# A nanobody against a PepSY domain-containing protein from Desulfosarcina

The surface this nanobody covers on its target, a PepSY domain-containing protein from Desulfosarcina, spans a short helical stretch, several strands and the loops beside them. It mixes aromatic and aliphatic side chains with amides and charged groups. All structures and binding effects here are a computer model's presumably reasonable guesses, and none has been measured.

Target sequence: MTIEATTWLYVAIEKTGPGEQIVGQTDTEQNISFIPAFLSKDAAEQALFHLNLEKKKKYEVQAIIYEDLSRHAAEGEFFIFVMDEDGNVVERLPAAP

Starting nanobody (VHH): QVQLVESGGGLVQVGGSLRLSCVVSGSSFSLYTVGWYRQAPGKRREMVADINSNGDTKYAGSVKGRFTISRDNAKKTSYLQMNNVKPEDTGVYYCRLRWYPNYWGQGTQVTVSS

Co-folded model of the target and the binder:
């Protein structure tokens, strides 16, 4: 599968009072941080059940093109893991150089 | 090192009850969804029940109303209460920490006899 700059991906967004934040996860065993990303809205919405989310905050799924997501990931030194609804990694995209 | 150990399996008569346990050793049990899966001979491993870090649950349709998943974060343990068991419930039951990374237990055999 080829992920191009204009490919649409779906991510979880934490709704805060003043703004929005893309949800990231940390693999504490491998000590890496990543943004879970999905190729469909439905997969992203099903995955919300499993993400380690705070009970009192609101979350939603939003679409973002890979180019924009890559810039956000690079700022925080996050990898981007394209995943299915079961947590399998379909594609590992690096943090930008 | 994260390890998952299932217990409580065995022989149970149709219509009976059995409680499975999954004890997790390792660090962050409370942050994971715990899943129970089963595999009958010659069949694919299938989801039975999930309980997420907030305590929300999901069940496969074939077990809804008969099985109950729970967790005790202080004991790093998940339970699967199996009531009114049927022959099709026979199989190896696995616990799983999900979502990422995924960790699996070794499984415990449940056999439903008539």
């Amino acid at each position: 599968m080829t992920i191009e700059a204009t490919t649409w991906l779906y991510v979880a967004i934490e709704k805060t009072g003043p703004g929005e934040q893309i949800v990231g996860q940390t693999d504490t065993e491998q000590n890496i941080s990543f943004i879970p990303a999905f190729l469909s809205k439905d997969a992203a919405e099903q995955a919300l059940f499993h993400l380690n989310l705070e009970k009192k905050k609101k979350y939603e799924v939003q679409a973002i093109i890979y180019e924009d997501l890559s810039r956000h990931a690079a700022e925080g030194e996050f990898f981007i893991f394209v995943m299915d609804e079961d947590g399998n990694v379909v594609e590992r995209l690096p943090a930008a150089p | 090192q994260v390890q998952l150990v299932e217990s409580g399996g065995g022989l149970v008569q149709v219509g009976g009850s059995l409680r499975l346990s999954c004890v997790v050793s390792g660090s962050s049990f409370s942050l994971y969804t715990v899943g129970w899966y089963r595999q009958a001979p010659g069949k694919r491993r299938e989801m039975v029940a999930d309980i997420n870090s907030n305590g929300d649950t999901k069940y496969a349709g074939s077990v809804k109303g008969r099985f109950t998943i729970s967790r005790d974060n202080a004991k790093k343990t998940s339970y699967l209460q199996m009531n009114n068991v049927k022959p099709e419930d026979t199989g190896v039951y696995y616990c799983r920490l999900r979502w990422y990374p995924n960790y699996w237990g070794q499984g415990t055999q449940v056999t439903v006899s008539s």

Residues are numbered sequentially along each chain, not by an antibody scheme. Mutations are always in the binder, and each trial is made on and compared with the working design, the best so far. At first that is the starting nanobody, which the prediction cannot place reliably on the target.

## 1. N52D

N52D, in CDR2, gives a poorer predicted binder and is dropped. It turns a neutral amide into a negative carboxylate of similar size. Neither version has a dependable pose, so contacts cannot explain the decline.

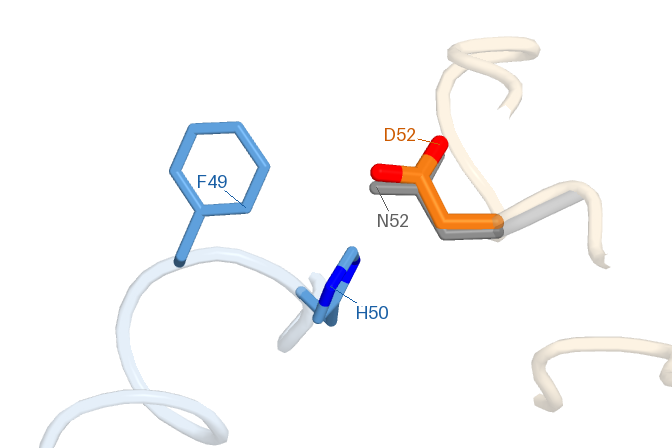
N52D near target Phe49 and His50, with the old binder laid onto the new pose; in the close-ups the old side chain is gray, the new one orange and target residues blue. Dashes in these pictures mark polar contacts in a single prediction; a bond that most other predictions lack is treated as absent in the text.

## 2. D50P and N54H

Together, D50P and N54H in CDR2 are expected to reduce affinity, and neither is kept. Proline restricts the backbone and histidine adds bulk, but with the binder's placement still uncertain, neither can be tied to the loss.

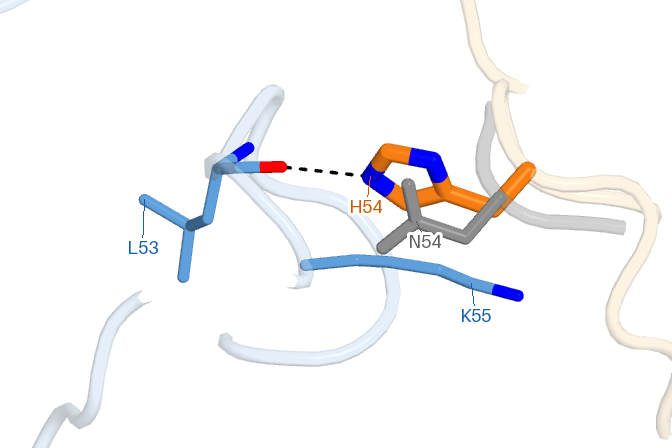
N54H with target Leu53 and Lys55.

## 3. T57V, W99F and N102S

T57V in CDR2, with W99F and N102S in CDR3, comes out far ahead in the prediction and becomes the working design. A credible pose now appears. Binder Phe99 packs against the target's helical His50 and neighboring Leu51, Ser102 hydrogen-bonds to the backbone of target Gly87, and Val57 only grazes target Phe49. Each new side chain is smaller or less polar than the old, which may help the loops settle, but the gain belongs to the set.

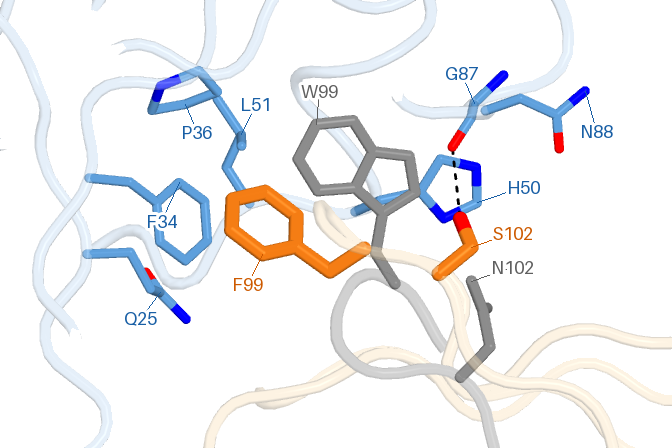
W99F and N102S with target Gln25, Phe34, Pro36, His50, Leu51, Gly87 and Asn88.

## 4. S102A

S102A in CDR3 leaves predicted binding about the same, so serine stays. Without the hydroxyl, the hydrogen bond to the target's Gly87 backbone disappears, and alanine just brushes target Asn88. That bond seems to contribute little, perhaps because water serves an exposed backbone equally well.

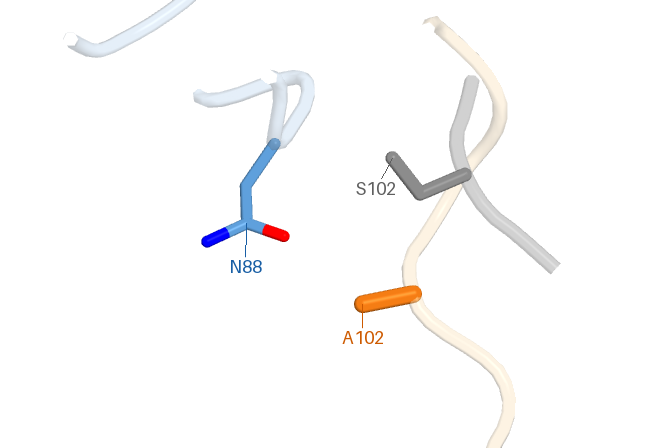
S102A beside target Asn88, with the old binder laid onto the new pose.

## 5. F99L

With F99L in CDR3, the modelled interaction gets stronger, and leucine joins the working design. It keeps phenylalanine's contacts with target His50 and Leu51 and also reaches Phe38, Ala47, Met83 and Gly87. A branched, flexible side chain may enter this largely nonpolar recess more easily than a flat ring.

Elsewhere, binder Leu31 gains packing on target Asn52 and binder Tyr100 on target Phe81, while binder Arg96 loses its hydrogen bond to the target's Asp86 backbone.

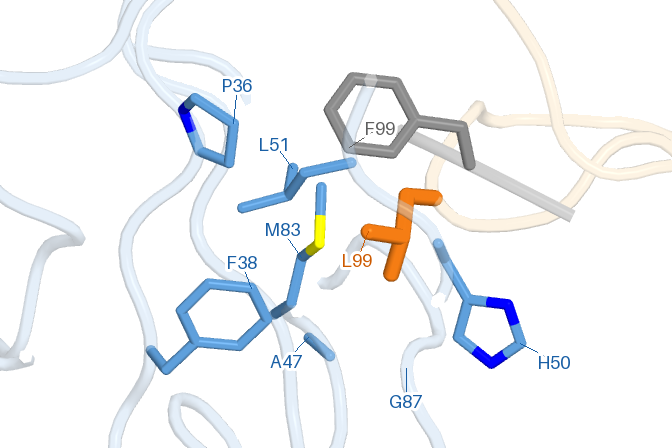
F99L with target Pro36, Phe38, Ala47, His50, Leu51, Met83 and Gly87.

## 6. L31H and T33E

The CDR1 pair L31H and T33E is computed to be strongly unfavorable and is discarded. Binder Leu31 lay against target Gln25, Asp27 and Asn52, while Thr33 both hydrogen-bonded to and packed on target His50. With a polar ring and a longer, charged side chain in their places, the pose becomes unreliable. Either mutation could be responsible.

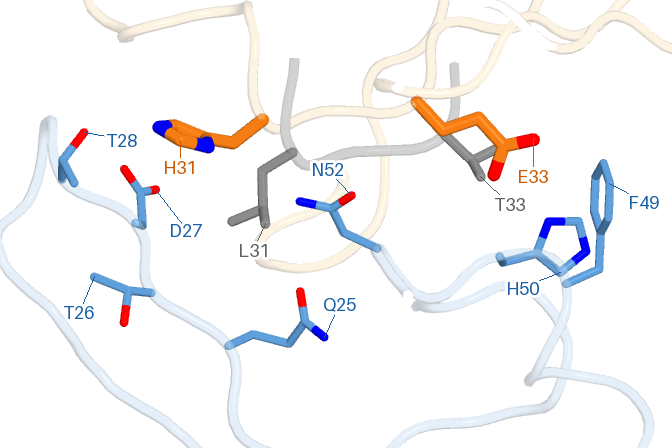
L31H and T33E with target Gln25 through Thr28, Phe49, His50 and Asn52.

## 7. P101N

P101N in CDR3 comes out about level in the prediction, and proline is retained. Its ring packs on target Phe81 and Val89, whereas asparagine hydrogen-bonds to target Arg92. Other contacts shift too: binder Ser28 gains a hydrogen bond to target Glu29 and loses its backbone bond to Asp27. The polar gains may roughly offset the lost packing.

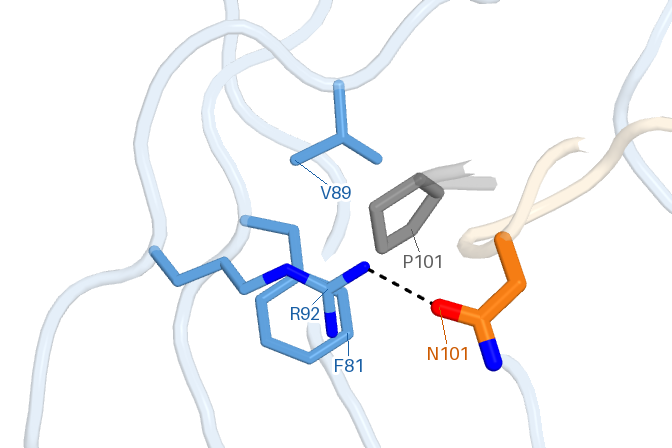
P101N with target Phe81, Val89 and Arg92.

## 8. Y32V, Y100K and P101I

Combining Y32V in CDR1 with Y100K and P101I in CDR3 makes a much poorer predicted binder, which is set aside. Binder Tyr32 hydrogen-bonded to target Asp27 and Gln30, Tyr100 bonded to Gln30 and packed on Phe81, and Pro101 rested on Phe81 and Val89. The variant has no trustworthy pose. Losing the tyrosines, which offer a broad ring and a hydroxyl together, is a plausible but unseparated cause.

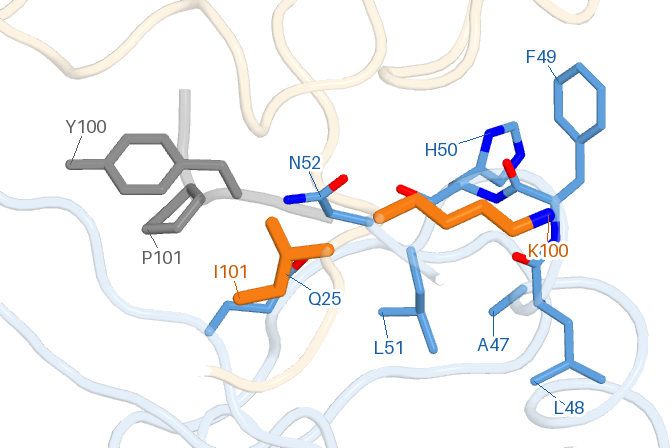
Y100K and P101I with target Gln25 and Ala47 through Asn52, the variant laid onto the earlier design's pose.

## 9. S28D, K58P and P101L

The modelled interaction gets far weaker with S28D in CDR1, K58P in CDR2 and P101L in CDR3, and none is carried forward. Binder Ser28 hydrogen-bonded to target Asp27 and the backbone of Thr28 and Glu29. Binder Lys58 packed on target Phe49, and Pro101 on Phe81 and Val89. No convincing pose survives. Aspartate could be repelled by the acidic stretch, though moving prolines could also reshape the loops.

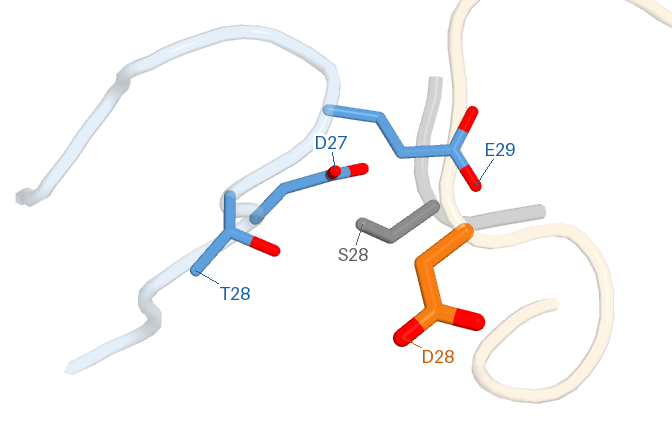
S28D with target Asp27, Thr28 and Glu29.

## 10. T33E

On its own, T33E in CDR1 is expected to reduce affinity sharply, so threonine stays. Its hydrogen bond and packing with target His50 give way to an uncertain pose. Glutamate can pair with histidine in principle, but this spot seems to need threonine's compact shape and short reach. This mutation would be enough to account for trial 6, leaving the effect of L31H unknown.

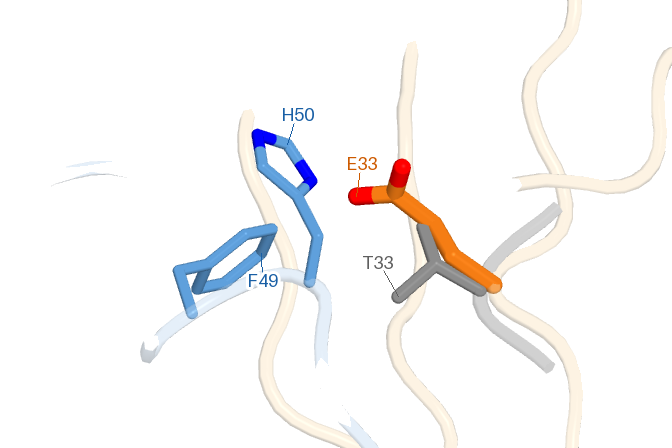
T33E with target Phe49 and His50.

## 11. N52S and D56I

N52S and D56I, both in CDR2, fall far behind in the prediction and are dropped. Binder Asn52 hydrogen-bonded to the backbone of target Phe49, and both it and Asp56 packed on that residue. Afterwards the binder cannot be placed with confidence. Serine may be too short to make the bond, and isoleucine may fit poorly despite being hydrophobic, but their effects are not separated.

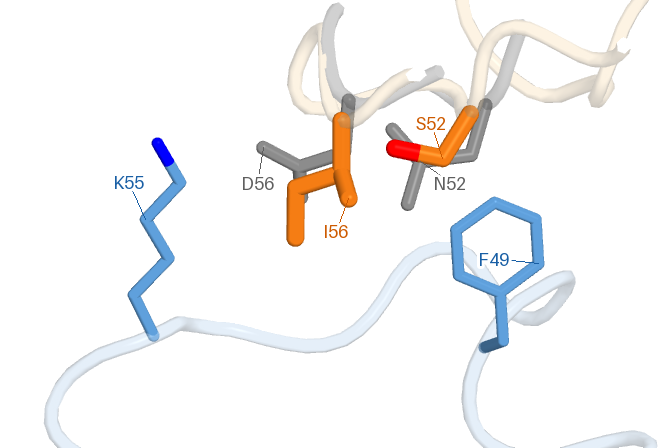
N52S and D56I with target Phe49 and Lys55.

## 12. Y32W

Y32W in CDR1 yields a much poorer predicted binder, and tyrosine remains. Tryptophan still hydrogen-bonds to and packs on target Asp27 and adds contact with Phe34, but loses tyrosine's bond to Gln30. Nearby, binder Ser28 shifts its backbone bond from target Asp27 to Glu29, and binder Leu31 leaves target Gln25. The larger ring may crowd the loop, although similar shifts in trial 7 carried no clear cost.

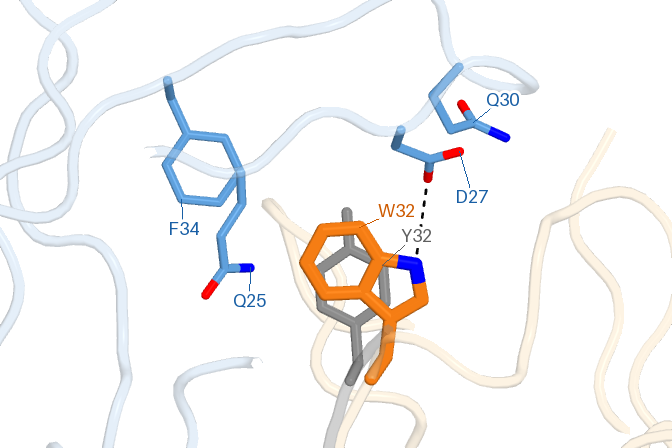
Y32W with target Gln25, Asp27, Gln30 and Phe34.

## 13. S27G and D56S

S27G in CDR1 and D56S in CDR2 are together computed to be unfavorable and are not kept. Binder position 27 only skims the target around Glu29, before and after. At position 56, aspartate's packing on target Phe49 dwindles to a faint touch with serine. Reduced packing or a more flexible CDR1 could explain the decline, which new contacts such as binder Tyr100 with target Met83 do not offset.

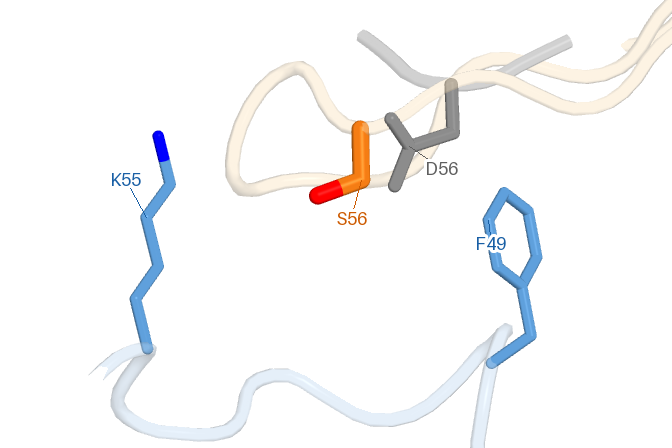
D56S with target Phe49 and Lys55.

## 14. S28P, L31F and R98M

S28P and L31F in CDR1, with R98M in CDR3, are expected to reduce affinity greatly and are discarded. Binder Ser28 bonded to the target's Asp27–Glu29 stretch, Leu31 packed on Gln25, Asp27 and Asn52, and Arg98 lay against His50. The variant lacks a reliable pose. Proline removes serine's hydroxyl and backbone NH, phenylalanine adds bulk and methionine removes a positive charge, any of which might matter.

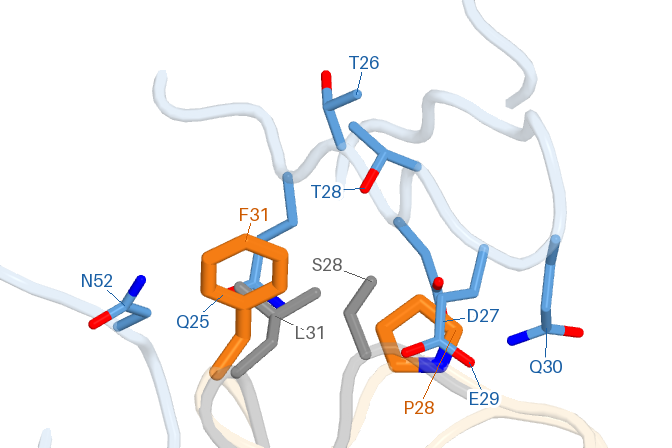
L31F and S28P with target Gln25 through Gln30 and Asn52, the variant laid onto the earlier design's pose.

## 15. S28D and S53Y

With S28D in CDR1 and S53Y in CDR2, the modelled interaction weakens greatly, and the working design is unchanged. Binder Asp28 keeps a backbone hydrogen bond to target Asp27, but loses serine's other bonds and brings like charges close together. Binder Tyr53 gives up serine's bond to target Asn52, packs on Leu51 and Asn52, and bonds to the Leu53 backbone. Binder Tyr32 also loses its bond to target Gln30. Repulsion would fit both this result and trial 9, though S28D is isolated in neither.

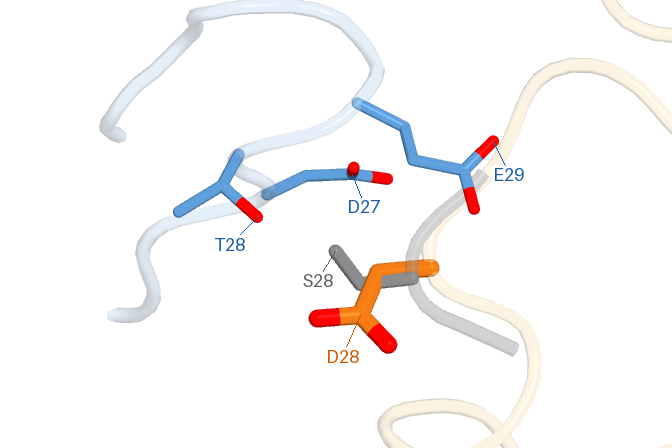
S28D beside target Asp27, Thr28 and Glu29.

## 16. G26Y and Y32N

The CDR1 mutations G26Y and Y32N come out far behind in the prediction and are dropped. Binder Gly26 hardly met the target, and Tyr26 gains a hydrogen bond to target Asp27. However, Asn32 makes no lasting contact where tyrosine engaged target Asp27 and Gln30. Alongside trials 8 and 12, this suggests that tyrosine's particular reach suits position 32 in this pose, although replacing glycine may carry its own cost.

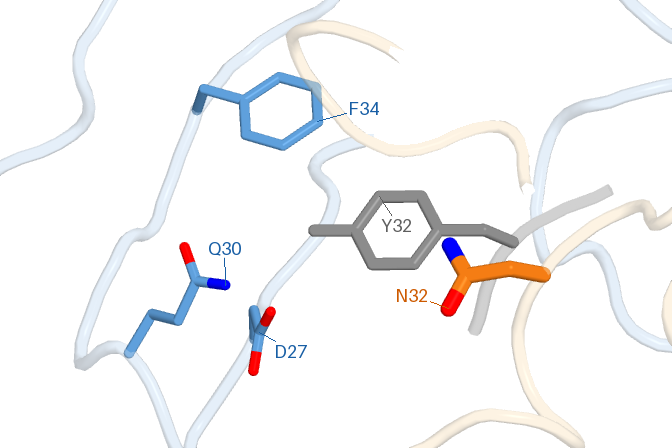
Y32N with target Asp27, Gln30 and Phe34.

## 17. L99W and P101K

L99W and P101K in CDR3 make a much better predicted binder, which becomes the working design. Position 99 leaves leucine's nonpolar recess: tryptophan hydrogen-bonds to target Gln25 and packs on Gln25, Thr26, Asp27 and Asn52. Lys101 gives up proline's packing on target Phe81 and Val89 and only brushes Gln30 and Gly87. Binder Ser28 moves its hydrogen bonds from target Asp27 to Glu29.

The indole's broad face and NH plausibly suit this polar patch. Yet the starting nanobody also had Trp99, so any benefit depends on context. Replacing proline may free CDR3 to rearrange, and lysine may complement the acidic surroundings, but neither mutation can take sole credit.

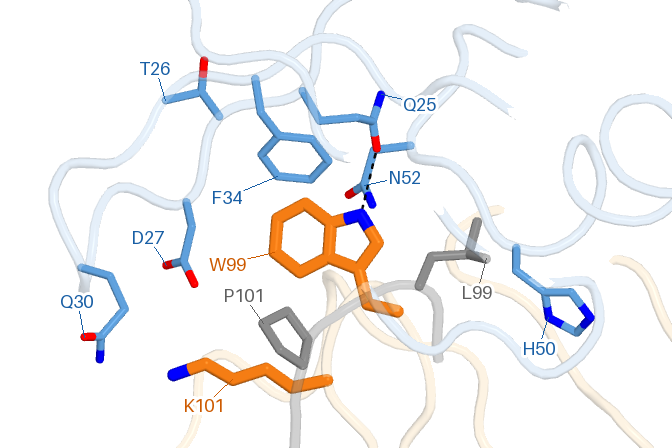
L99W and P101K with target Gln25, Thr26, Asp27, Gln30, Phe34, His50 and Asn52.

## 18. T33N and D56H

T33N in CDR1 with D56H in CDR2 is computed to be highly unfavorable, and neither is kept. Binder Thr33 bonded to and packed on target His50, and Asp56 packed on target Phe49. The pose again becomes uncertain. Asparagine can hydrogen-bond but lacks threonine's branched shape, which fits the reading of trial 10, though the bulkier His56 may contribute.

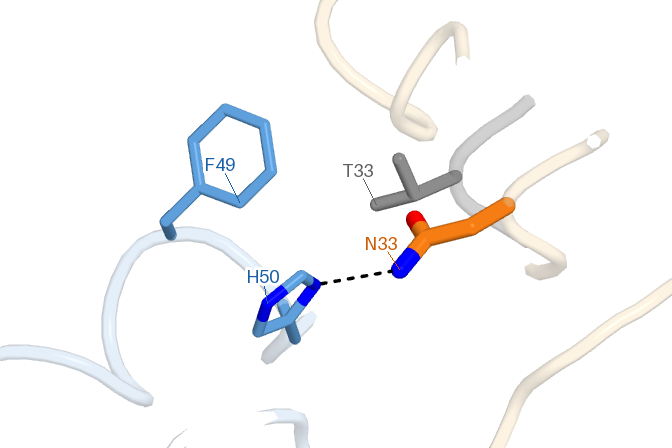
T33N with target Phe49 and His50.

## The final design

The best design overall is that of trial 17, a far better predicted binder than the start, with a confidently modelled interface. Since position 99 returns to tryptophan, it differs from the start only by T57V, P101K and N102S. None of these is a main contact, so they may act through the shape of the loops.

Final sequence: QVQLVESGGGLVQVGGSLRLSCVVSGSSFSLYTVGWYRQAPGKRREMVADINSNGDVKYAGSVKGRFTISRDNAKKTSYLQMNNVKPEDTGVYYCRLRWYKSYWGQGTQVTVSS

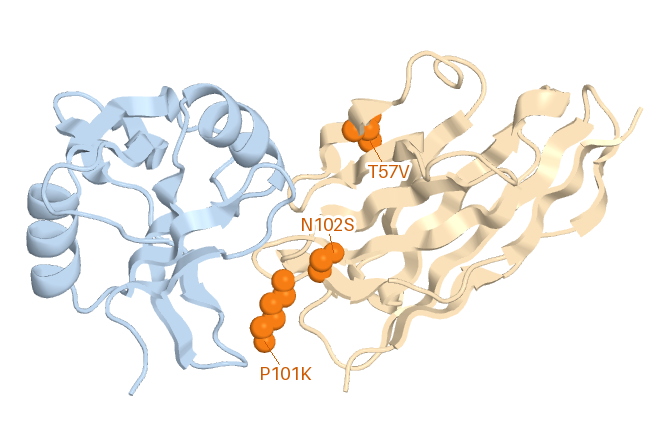
The whole final complex, with the target pale blue, the binder pale orange and side chains that differ from the start as orange spheres.

## What the predictions favor on this target

The predictions favor a close fit around target Phe49 and His50. His50 suits compact, hydroxyl-bearing Thr33 on the binder, with Arg98 alongside. Phe49 is surrounded by binder Asp50, Asn52, Asp56 and Lys58, with the Asn52 amide bonding to its backbone. Just beyond, binder Leu31 meets target Asn52, and binder Asn54 engages target Leu53 and Lys55.

The target's Gln25–Glu29 stretch favors neutral hydrogen-bonding side chains. Binder Ser28 bonds to Glu29, Trp99 to Gln25, and Tyr100 to Asp27 while covering Phe34, Phe81, Met83 and Val89. Binder Arg96 and Arg98 bond to the target backbone at Asp86 and Glu85, respectively.

Position 99 depends on its setting: leucine beats phenylalanine beside Pro101, while tryptophan with Lys101 does best. Positions 101 and 102 tolerated asparagine and alanine, respectively, in earlier working designs.

The clearest mutations to avoid are T33E and Y32W, each costly alone, although Tyr32 is not a main contact in the final pose. N52D is also unfavorable in the starting nanobody. Evidence from combined mutations argues more tentatively against a negative charge at binder position 28 and against replacing Asp56.